Editing a nanobody against a Lar family restriction alleviation protein

The target is a restriction alleviation protein of the Lar family, from Clostridium; the sequence shown may be one domain of it.

Target: MIWIECIKSIASTGKAGKCPYCGNINTDYAHVKVDNENGYLDVWCNECKKMGHISRVRINKEIKNVINLDEVHKVIPKYEITY

Starting nanobody, numbered sequentially along the chain: DVQLQASGGGSVQAGGSLRLSCVASQNISSFILLGWYRQVPGSQRERVALILIGFIYYAGSVEGRFTISRDNAKNSIYLQMNNLKPEDSAVYYCRAATLYDYWGQGTQVTVSS

Here is the predicted structure of the unmutated complex.
Amino acid sequence: MIWIECIKSIASTGKAGKCPYCGNINTDYAHVKVDNENGYLDVWCNECKKMGHISRVRINKEIKNVINLDEVHKVIPKYEITY
Amino acid sequence: DVQLQASGGGSVQAGGSLRLSCVASQNISSFILLGWYRQVPGSQRERVALILIGFIYYAGSVEGRFTISRDNAKNSIYLQMNNLKPEDSAVYYCRAATLYDYWGQGTQVTVSS
């Protein structure tokens, strides 16, 4: 899971940190709420135009930067998904 | 400017099938959100099925019965609706969104018992 360090960084600091491909800190993320308790996480690098998609994420009150399905196009870019 | 043309609605008996089509006037490969919504008069438009980046959403009431798909070569979005129920009766609207948000004109689906 090449995006694992970004996922850890989001959980501990609220920021995605360094891109695993290029090292640039121009990264971002969003949690997308699917139902009351569940969703997914997208994390991306704006330099490489690559992104990670982490399914089956629990959405609770401590999860930061949560958006609704209807808002995805306003926040999440269409980059290349890598795993 | 993108125009979406929805078609394929009609009247069917419960248990029947319909296939909705939505043709875009431009290439849809770059769109972040493609999907189908539905609305009954007097209610808010509700999500039915969405193609997102890395995720396909289905409303709980249609999961297992409806399948959303896309054909980028034909600039089209489809909704295959199987085992239709009277509560599926609504106007179905396709949506395609990137920076801008585009909606089709709607196609009526009527399911009788």
């Amino acid at each position: 899971m090449i995006w694992i360090e970004c996922i850890k960084s989001i959980a501990s600091t609220g920021k995605a940190g360094k891109c695993p491909y290029c090292g640039n800190i121009n990264t971002d993320y969003a949690h997308v709420k699917v139902d009351n308790e569940n969703g997914y996480l997208d994390v991306w690098c704006n330099e490489c135009k690559k992104m990670g998609h982490i399914s089956r994420v629990r959405i609770n009150k401590e999860i930061k930067n949560v958006i609704n399905l209807d808002e995805v196009h306003k926040v999440i870019p269409k980059y290349e998904i890598t795993y | 400017d993108v125009q979406l043309q929805a078609s394929g609605g009609g009247s069917v008996q419960a248990g029947g099938s319909l296939r909705l089509s939505c043709v875009a006037s431009q290439n849809i490969s770059s769109f972040i959100l493609l999907g189908w919504y539905r609305q009954v008069p007097g209610s808010q438009r509700e999500r039915v099925a969405l193609i997102l980046i890395g995720f396909i959403y289905y409303a709980g009431s249609v999961e297992g019965r409806f399948t959303i798909s896309r054909d980028n070569a034909k600039n089209s979005i489809y909704l295959q609706m199987n085992n239709l129920k009277p509560e599926d009766s609504a106007v179905y609207y396709c949506r395609a969104a990137t920076l801008y948000d585009y909606w089709g004109q709607g196609t009526q689906v009527t399911v009788s018992s």

The structures and binding effects described here were all calculated; none was measured.

The first round made G54F+Y100G, one edit in CDR2 and one in CDR3 of the binder. The pair was predicted to be strongly beneficial, and both edits were carried forward. G54 had offered the target only a hydrogen bond from its backbone to H53. F54 instead packed against the target's D42, M51, G52, H53 and I81. Position 100 had no steady contact before or after, so the contacts say little about Y100G. The likely reason for the gain is the added hydrophobic surface of phenylalanine beside M51 and I81.

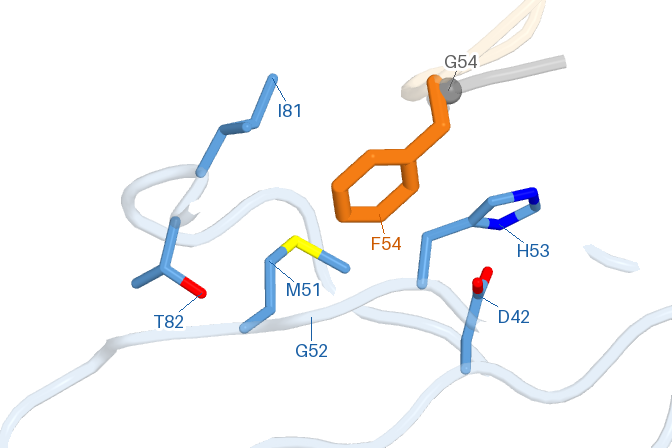
Close-up of G54F near target residues D42, M51, G52, H53, I81 and T82, with the old side chain in gray, the new one in orange and the target in blue. Dashes in these pictures mark polar contacts in a single prediction; some don't hold up in repeat predictions, and the text doesn't count them.

Next came S30D+Y57D, in CDR1 and CDR2. Together they were predicted to be highly damaging, and the incumbent stayed. In the incumbent, S30 only grazed the target's K78, while Y57 lay against V34 and L69. The model could not place the edited binder reliably, so its new contacts cannot be read. Plausibly, a small charged aspartate at 57 was a poor replacement for an aromatic ring resting on two hydrophobic residues.

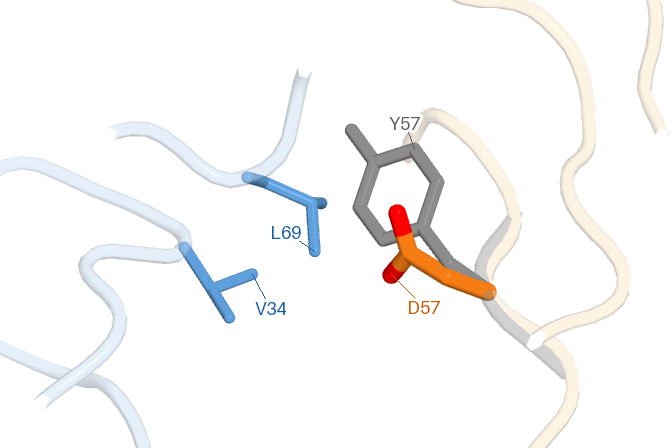
Close-up of Y57D near target residues V34 and L69, with the variant laid onto the earlier design's pose.

The third round joined S29V+L50I+F54Y+F55G, one edit in CDR1 and three in CDR2. The set was predicted to be severely deleterious and was dropped. S29 had made a backbone hydrogen bond to the target's K78, L50 had packed on L69, F54 had covered the patch around M51 and I81, and F55 had rested on Y40 and H53. No dependable pose came back, and four edits at once cannot be told apart. F55G may have hurt by removing a whole aromatic side chain.

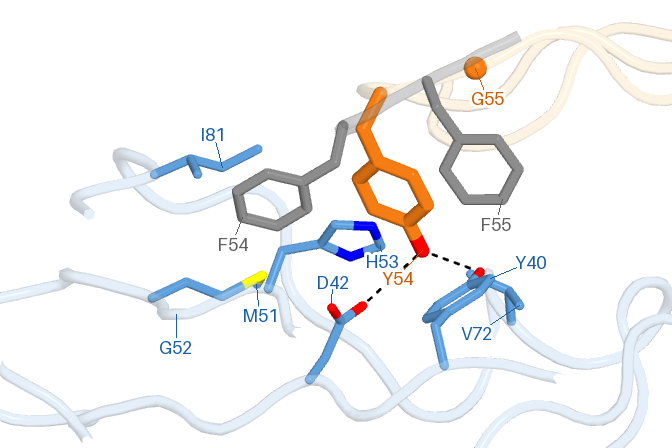
Close-up of F54Y and F55G near target residues Y40, D42, M51, G52, H53, V72 and I81.

Round four tried S30Q+F31H in CDR1 with A97H+T98L in CDR3. This combination, too, was predicted to be highly damaging, so the incumbent was kept. Before the edits, A97 packed on the target's H73, T98 touched the same residue lightly, and S30 and F31 made slight contact with K78. Afterward the binder had no trustworthy placement. One possible factor is that histidine can carry a positive charge, which would be unwelcome at position 31 near the positively charged K78.

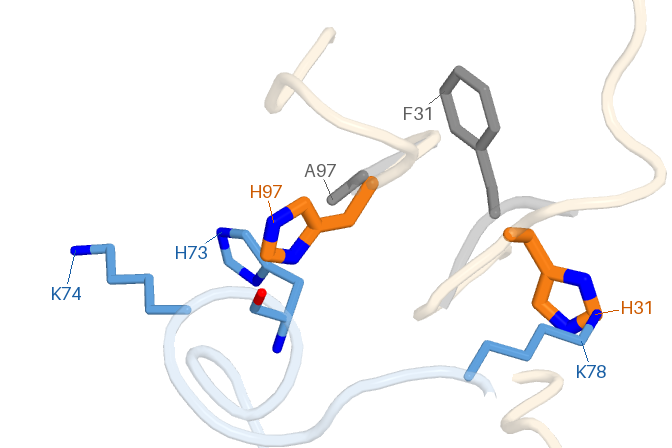
Close-up of A97H and F31H near target residues H73, K74 and K78, with the variant laid onto the earlier design's pose.

L50I+Y57I followed, both in CDR2. The prediction was strongly deleterious, and neither edit was kept. L50 had packed on the target's L69, and Y57 on V34 and L69. Both replacements were hydrophobic, yet the model lost its confident pose. Isoleucine at 57 lacks tyrosine's ring and hydroxyl, which may be why greasiness alone did not suffice, though the round does not separate the two positions.

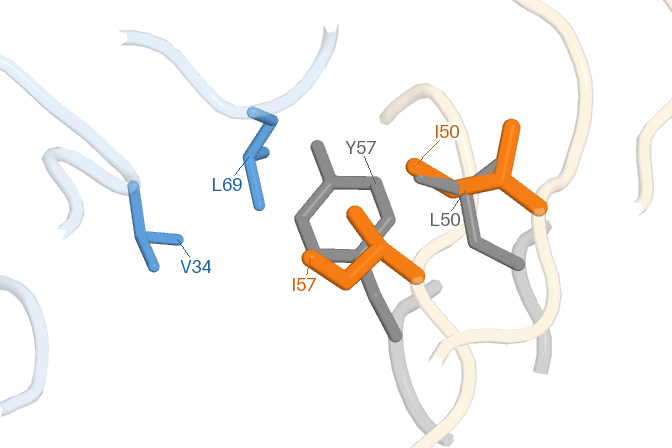
Close-up of Y57I and L50I near target residues V34 and L69.

In round six the edits were S30D in CDR1 and I53P in CDR2. They were predicted to be highly damaging as a pair, and the incumbent held. I53 had packed on the target's M51, K78 and I81; P53 had no steady contact, and neither did D30. Nearby, I32 lost its packing on P77 and L50 its packing on L69, while F55 gained V34 and L69. The likeliest reading is that proline could not replace isoleucine's hydrophobic reach toward I81.

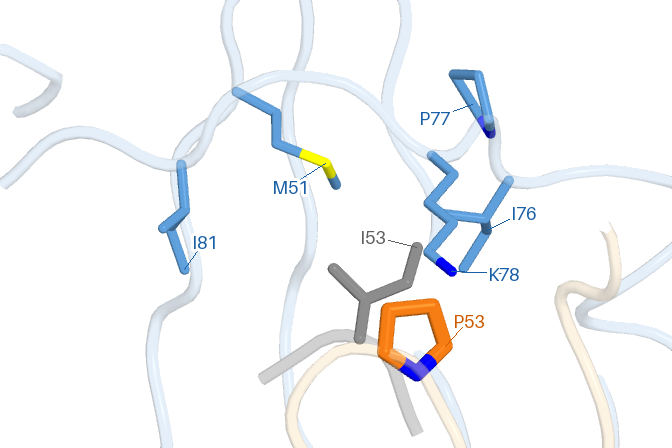
Close-up of I53P near target residues M51, I76, P77, K78 and I81.

Round seven paired S30D with F55W, in CDR1 and CDR2. This pair was predicted to be advantageous, by a plain margin, and both edits joined the incumbent. D30 still only brushed the target's K78. F55 had packed on Y40 and H53, whereas W55 packed on V34 and Y40. Tryptophan's larger aromatic surface probably suited this hydrophobic spot, but the round does not isolate it from S30D. It does show that D30, present in two failed pairs, can belong to a better design.

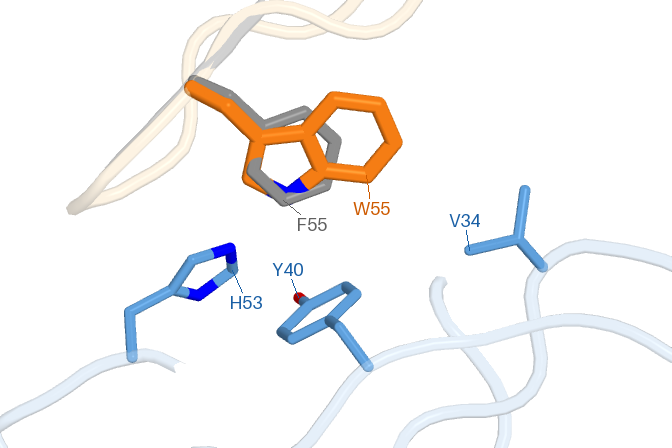
Close-up of F55W near target residues V34, Y40 and H53.

Round eight changed four positions: I32R in CDR1, F54G in CDR2, and A97L+T98D in CDR3. The set was predicted to be beneficial, again plainly so, and all four edits were carried forward. The binder shifted on the target. I32 had packed on V72, H73, P77 and K78; the side chain of R32 instead made a hydrogen bond to the backbone of I76. F54 gave up its broad packing, and G54 merely touched S55. L97 packed on V72 where A97 had met H73, and D98 formed a salt bridge with K78. The unedited D30 now made a salt bridge and a backbone hydrogen bond to K78 as well, while Y37 lost its hydrogen bond to D70. Placing negative charge around K78 is a likely source of the gain, though no single edit can be credited.

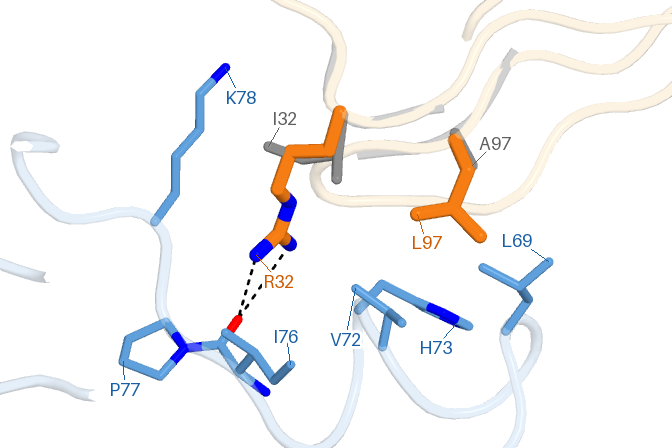
Close-up of I32R and A97L near target residues L69, V72, H73, I76, P77 and K78, with the old binder laid onto the new pose.

The ninth round made R32K in CDR1, I56D+Y57L in CDR2 and D98E in CDR3. Its edits were predicted to be strongly deleterious together, and none was kept. K32 exchanged the hydrogen bond to the target's I76 backbone for a salt bridge with D42. L57 packed on V34 and N38 but lost Y57's hydrogen bond to D35. E98 retained the salt bridge with K78, while D30 lost both of its bonds to that lysine. Position 56 had little contact to lose. Losing D30's charge pairing may explain part of the drop.

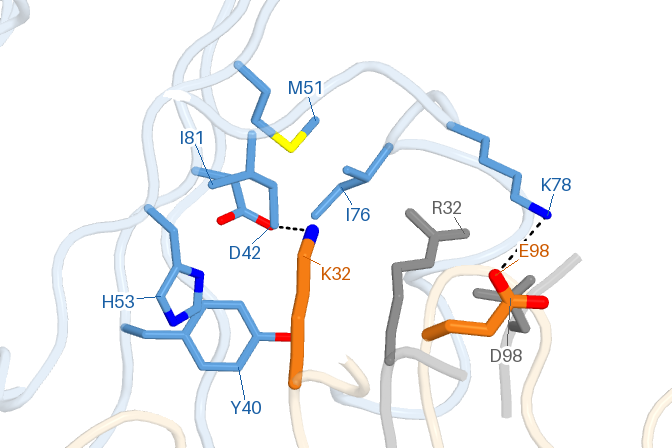
Close-up of R32K and D98E near target residues Y40, D42, M51, H53, I76, K78 and I81.

L52R+I56F came next, both in CDR2. They were predicted to be highly damaging, and the incumbent was unchanged. L52 had packed on the target's V34, and I56 had lightly touched R56. The edited binder had no pose firm enough to interpret. A charged arginine is a poor chemical match for the hydrophobic V34, which may have contributed, but I56F cannot be ruled out.

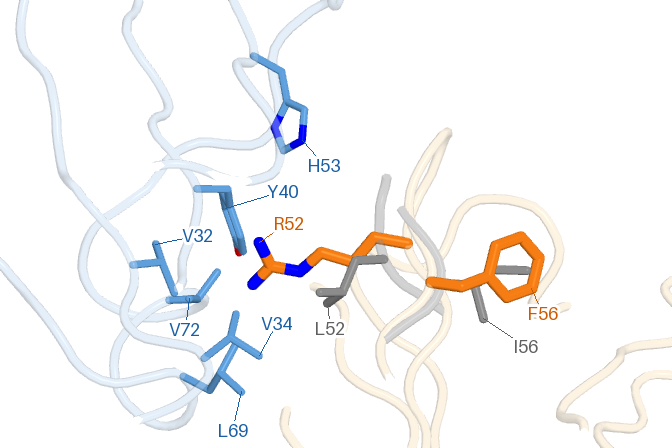
Close-up of L52R and I56F near target residues V32, V34, Y40, H53, L69 and V72, with the variant laid onto the earlier design's pose.

Round eleven tested Y57K in CDR2 with D101M in CDR3. The pair was predicted to be severely deleterious and was not adopted. K57 still packed on the target's V34 and D35, and even gained a salt bridge with D35 in place of tyrosine's hydrogen bond. M101 packed on D70 where D101 had met H73. Elsewhere, D30 lost its salt bridge with K78, L97 lost V72, and the hydrogen bond of R32 moved from the backbone of I76 to that of Y79. It seems that one new charge pair did not make up for these losses.

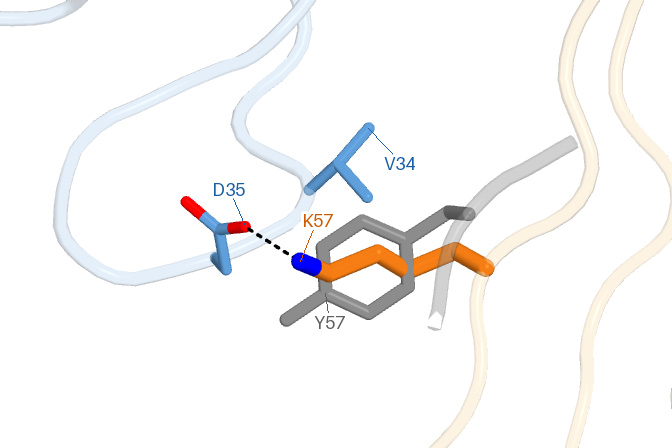
Close-up of Y57K near target residues V34 and D35.

Four edits followed: L33F in CDR1 and L52F+I53D+Y57N in CDR2. As a group they were predicted to be highly damaging, and the incumbent stood. L33 had packed on the target's L69 and L52 on V34. I53 had packed on H53 and I81 while its backbone bonded to H53 and S55, and Y57 had served V34 and D35. No reliable pose emerged to show what replaced these contacts. I53D may have weighed heavily, since it would put a charge where a hydrophobic side chain had met I81.

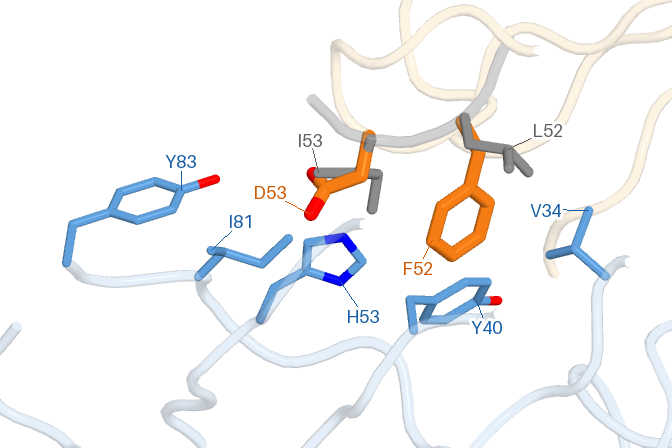
Close-up of I53D and L52F near target residues V34, Y40, H53, I81 and Y83, with the variant laid onto the earlier design's pose.

Round thirteen made G54T+Y57M, both in CDR2. These were predicted to be damaging, plainly though less severely than many earlier sets, and were set aside. T54 grazed the target's S55 and Y83. M57 kept the packing on V34 and D35 but not the hydrogen bond to D35, as methionine has no hydroxyl. I53 also lost its backbone bonds to H53 and S55, and W55 lost V34. The missing polar contact at 57 is one probable cost.

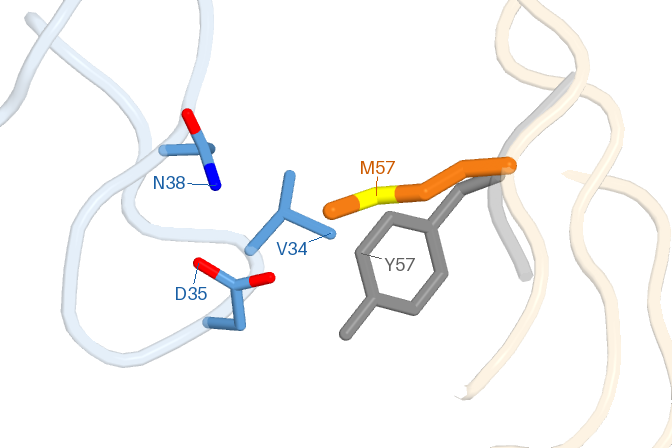
Close-up of Y57M near target residues V34, D35 and N38.

The next round rewrote a stretch of CDR3 with L97Y+D98W+L99K+G100D. The result was predicted to be strongly deleterious, and the incumbent remained. Y97 packed on the target's V72 and H73, and K99 still packed on K78. W98, however, had no steady contact, so the salt bridge from D98 to K78 was gone, and D30 lost its bonds to K78 too. Swapping negative charge for neutral and positive side chains near a lysine is the likely problem.

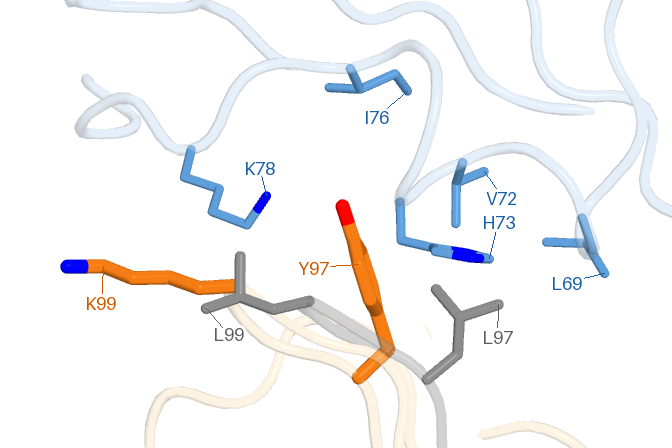
Close-up of L97Y and L99K near target residues L69, V72, H73, I76 and K78.

Round fifteen combined R32K in CDR1 with L50F in CDR2. The two were predicted to be highly damaging together, and neither was kept. R32 had bonded to the backbone of the target's I76, while L50 had only light contact with V34 and L69. The model gave no dependable pose. Lysine has arginine's charge but fewer hydrogen-bonding groups, which may matter here; the bulkier F50 is an equally open explanation.

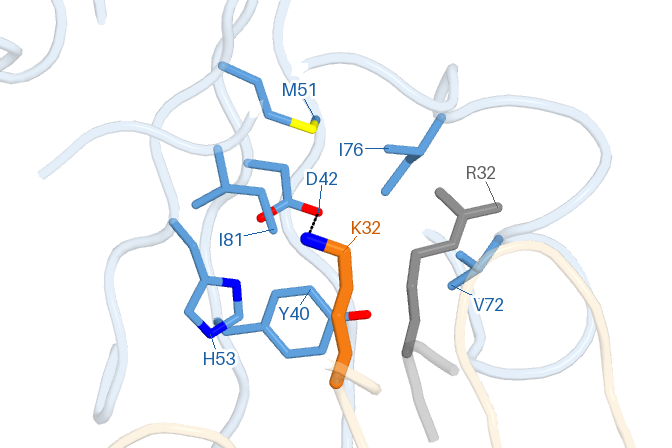
Close-up of R32K near target residues Y40, D42, M51, H53, V72, I76 and I81.

I53P+W55F, both in CDR2, formed the sixteenth round. The prediction was severely deleterious, and the incumbent was retained. P53 kept a backbone hydrogen bond to the target's H53 and packed on it, but lost S55 and I81. W55 had packed on V34, N38, G39 and R56; F55 met Y40, S55 and R56 instead. The smaller ring and the lost isoleucine probably both reduced hydrophobic contact, in shares the round cannot settle.

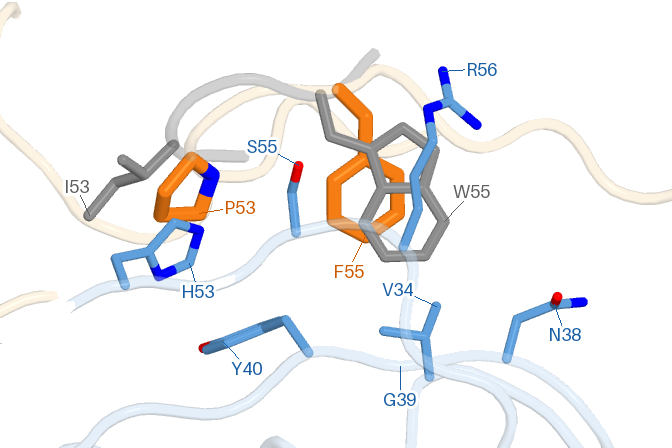
Close-up of W55F and I53P near target residues V34, N38, G39, Y40, H53, S55 and R56.

Round seventeen made L99D+G100Y in CDR3. The pair was predicted to be damaging, by a plain rather than a large margin, and was not carried forward. L99 had packed on the target's K78, whereas D99 only skimmed H73 and K78. Y100 touched H73 as lightly as G100 had. R95 gained a salt bridge with D70, but D101 came close to that same negative charge. The loss of leucine's packing is the simplest explanation, though not a proven one.

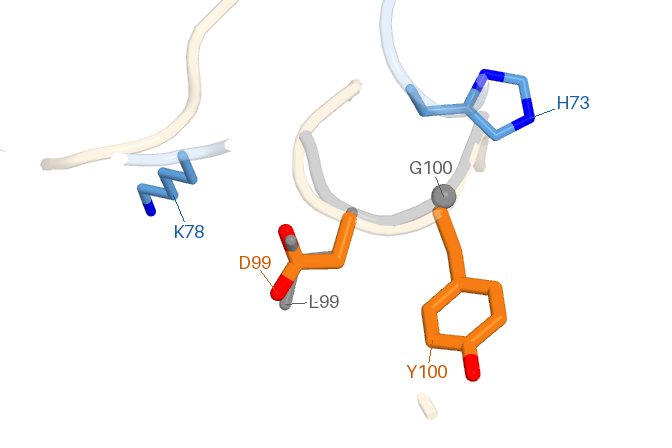
Close-up of L99D and G100Y near target residues H73 and K78.

The best design overall was therefore the one that emerged from round eight. It differs from the start by S30D, I32R, F55W, A97L, T98D and Y100G, with G54 back to its original glycine. It was predicted to bind far better than the start, with a confidently modelled interface.

Final nanobody: DVQLQASGGGSVQAGGSLRLSCVASQNISDFRLLGWYRQVPGSQRERVALILIGWIYYAGSVEGRFTISRDNAKNSIYLQMNNLKPEDSAVYYCRALDLGDYWGQGTQVTVSS

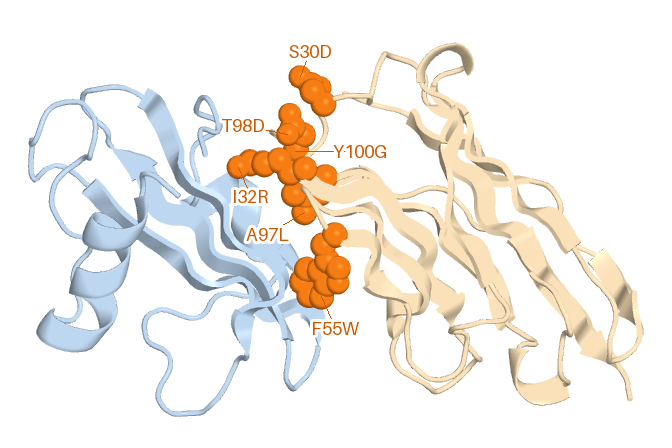
The whole final complex, with the target in pale blue, the binder in pale orange and the side chains that differ from the start as orange spheres.

What does this target want from a binder? Around its K78, the predictions favor negative charge at binder positions 30 and 98. Aspartate at both made salt bridges in the best design, and glutamate at 98 kept the bridge even in a round that failed. At 32, arginine is favored for its side-chain bond to the I76 backbone; lysine appeared in two failed sets, never alone.

Against the target's V34 and D35, position 57 calls for tyrosine, which combines an aromatic ring with a hydrogen bond. Aspartate, isoleucine, leucine, lysine, asparagine and methionine all appeared there in losing rounds, always with other edits. Position 55 favors a large aromatic, with tryptophan the best supported, and glycine is best avoided. At 53, isoleucine suits H53 and I81, while proline failed in two different sets and aspartate in one.

Leucine is the safer choice at 33, 50, 52, 97 and 99, where it supplies hydrophobic packing, though the evidence against each alternative is shared with other edits. The unedited R47 also contributes, packing on V34 and bonding to its backbone. D101, which packs on H73, is worth keeping, since its one replacement, methionine, came in a failed pair.

Position 54 carries a warning about context: phenylalanine arrived with an early gain, yet glycine returned with a later one, after the pose had shifted. Glycine at 100 is also favored, but its contacts do not explain why. In short, the predictions favor acids facing K78, an aromatic pair at 55 and 57, and hydrophobic side chains between them, and they advise against proline at 53 or added positive charge near K78.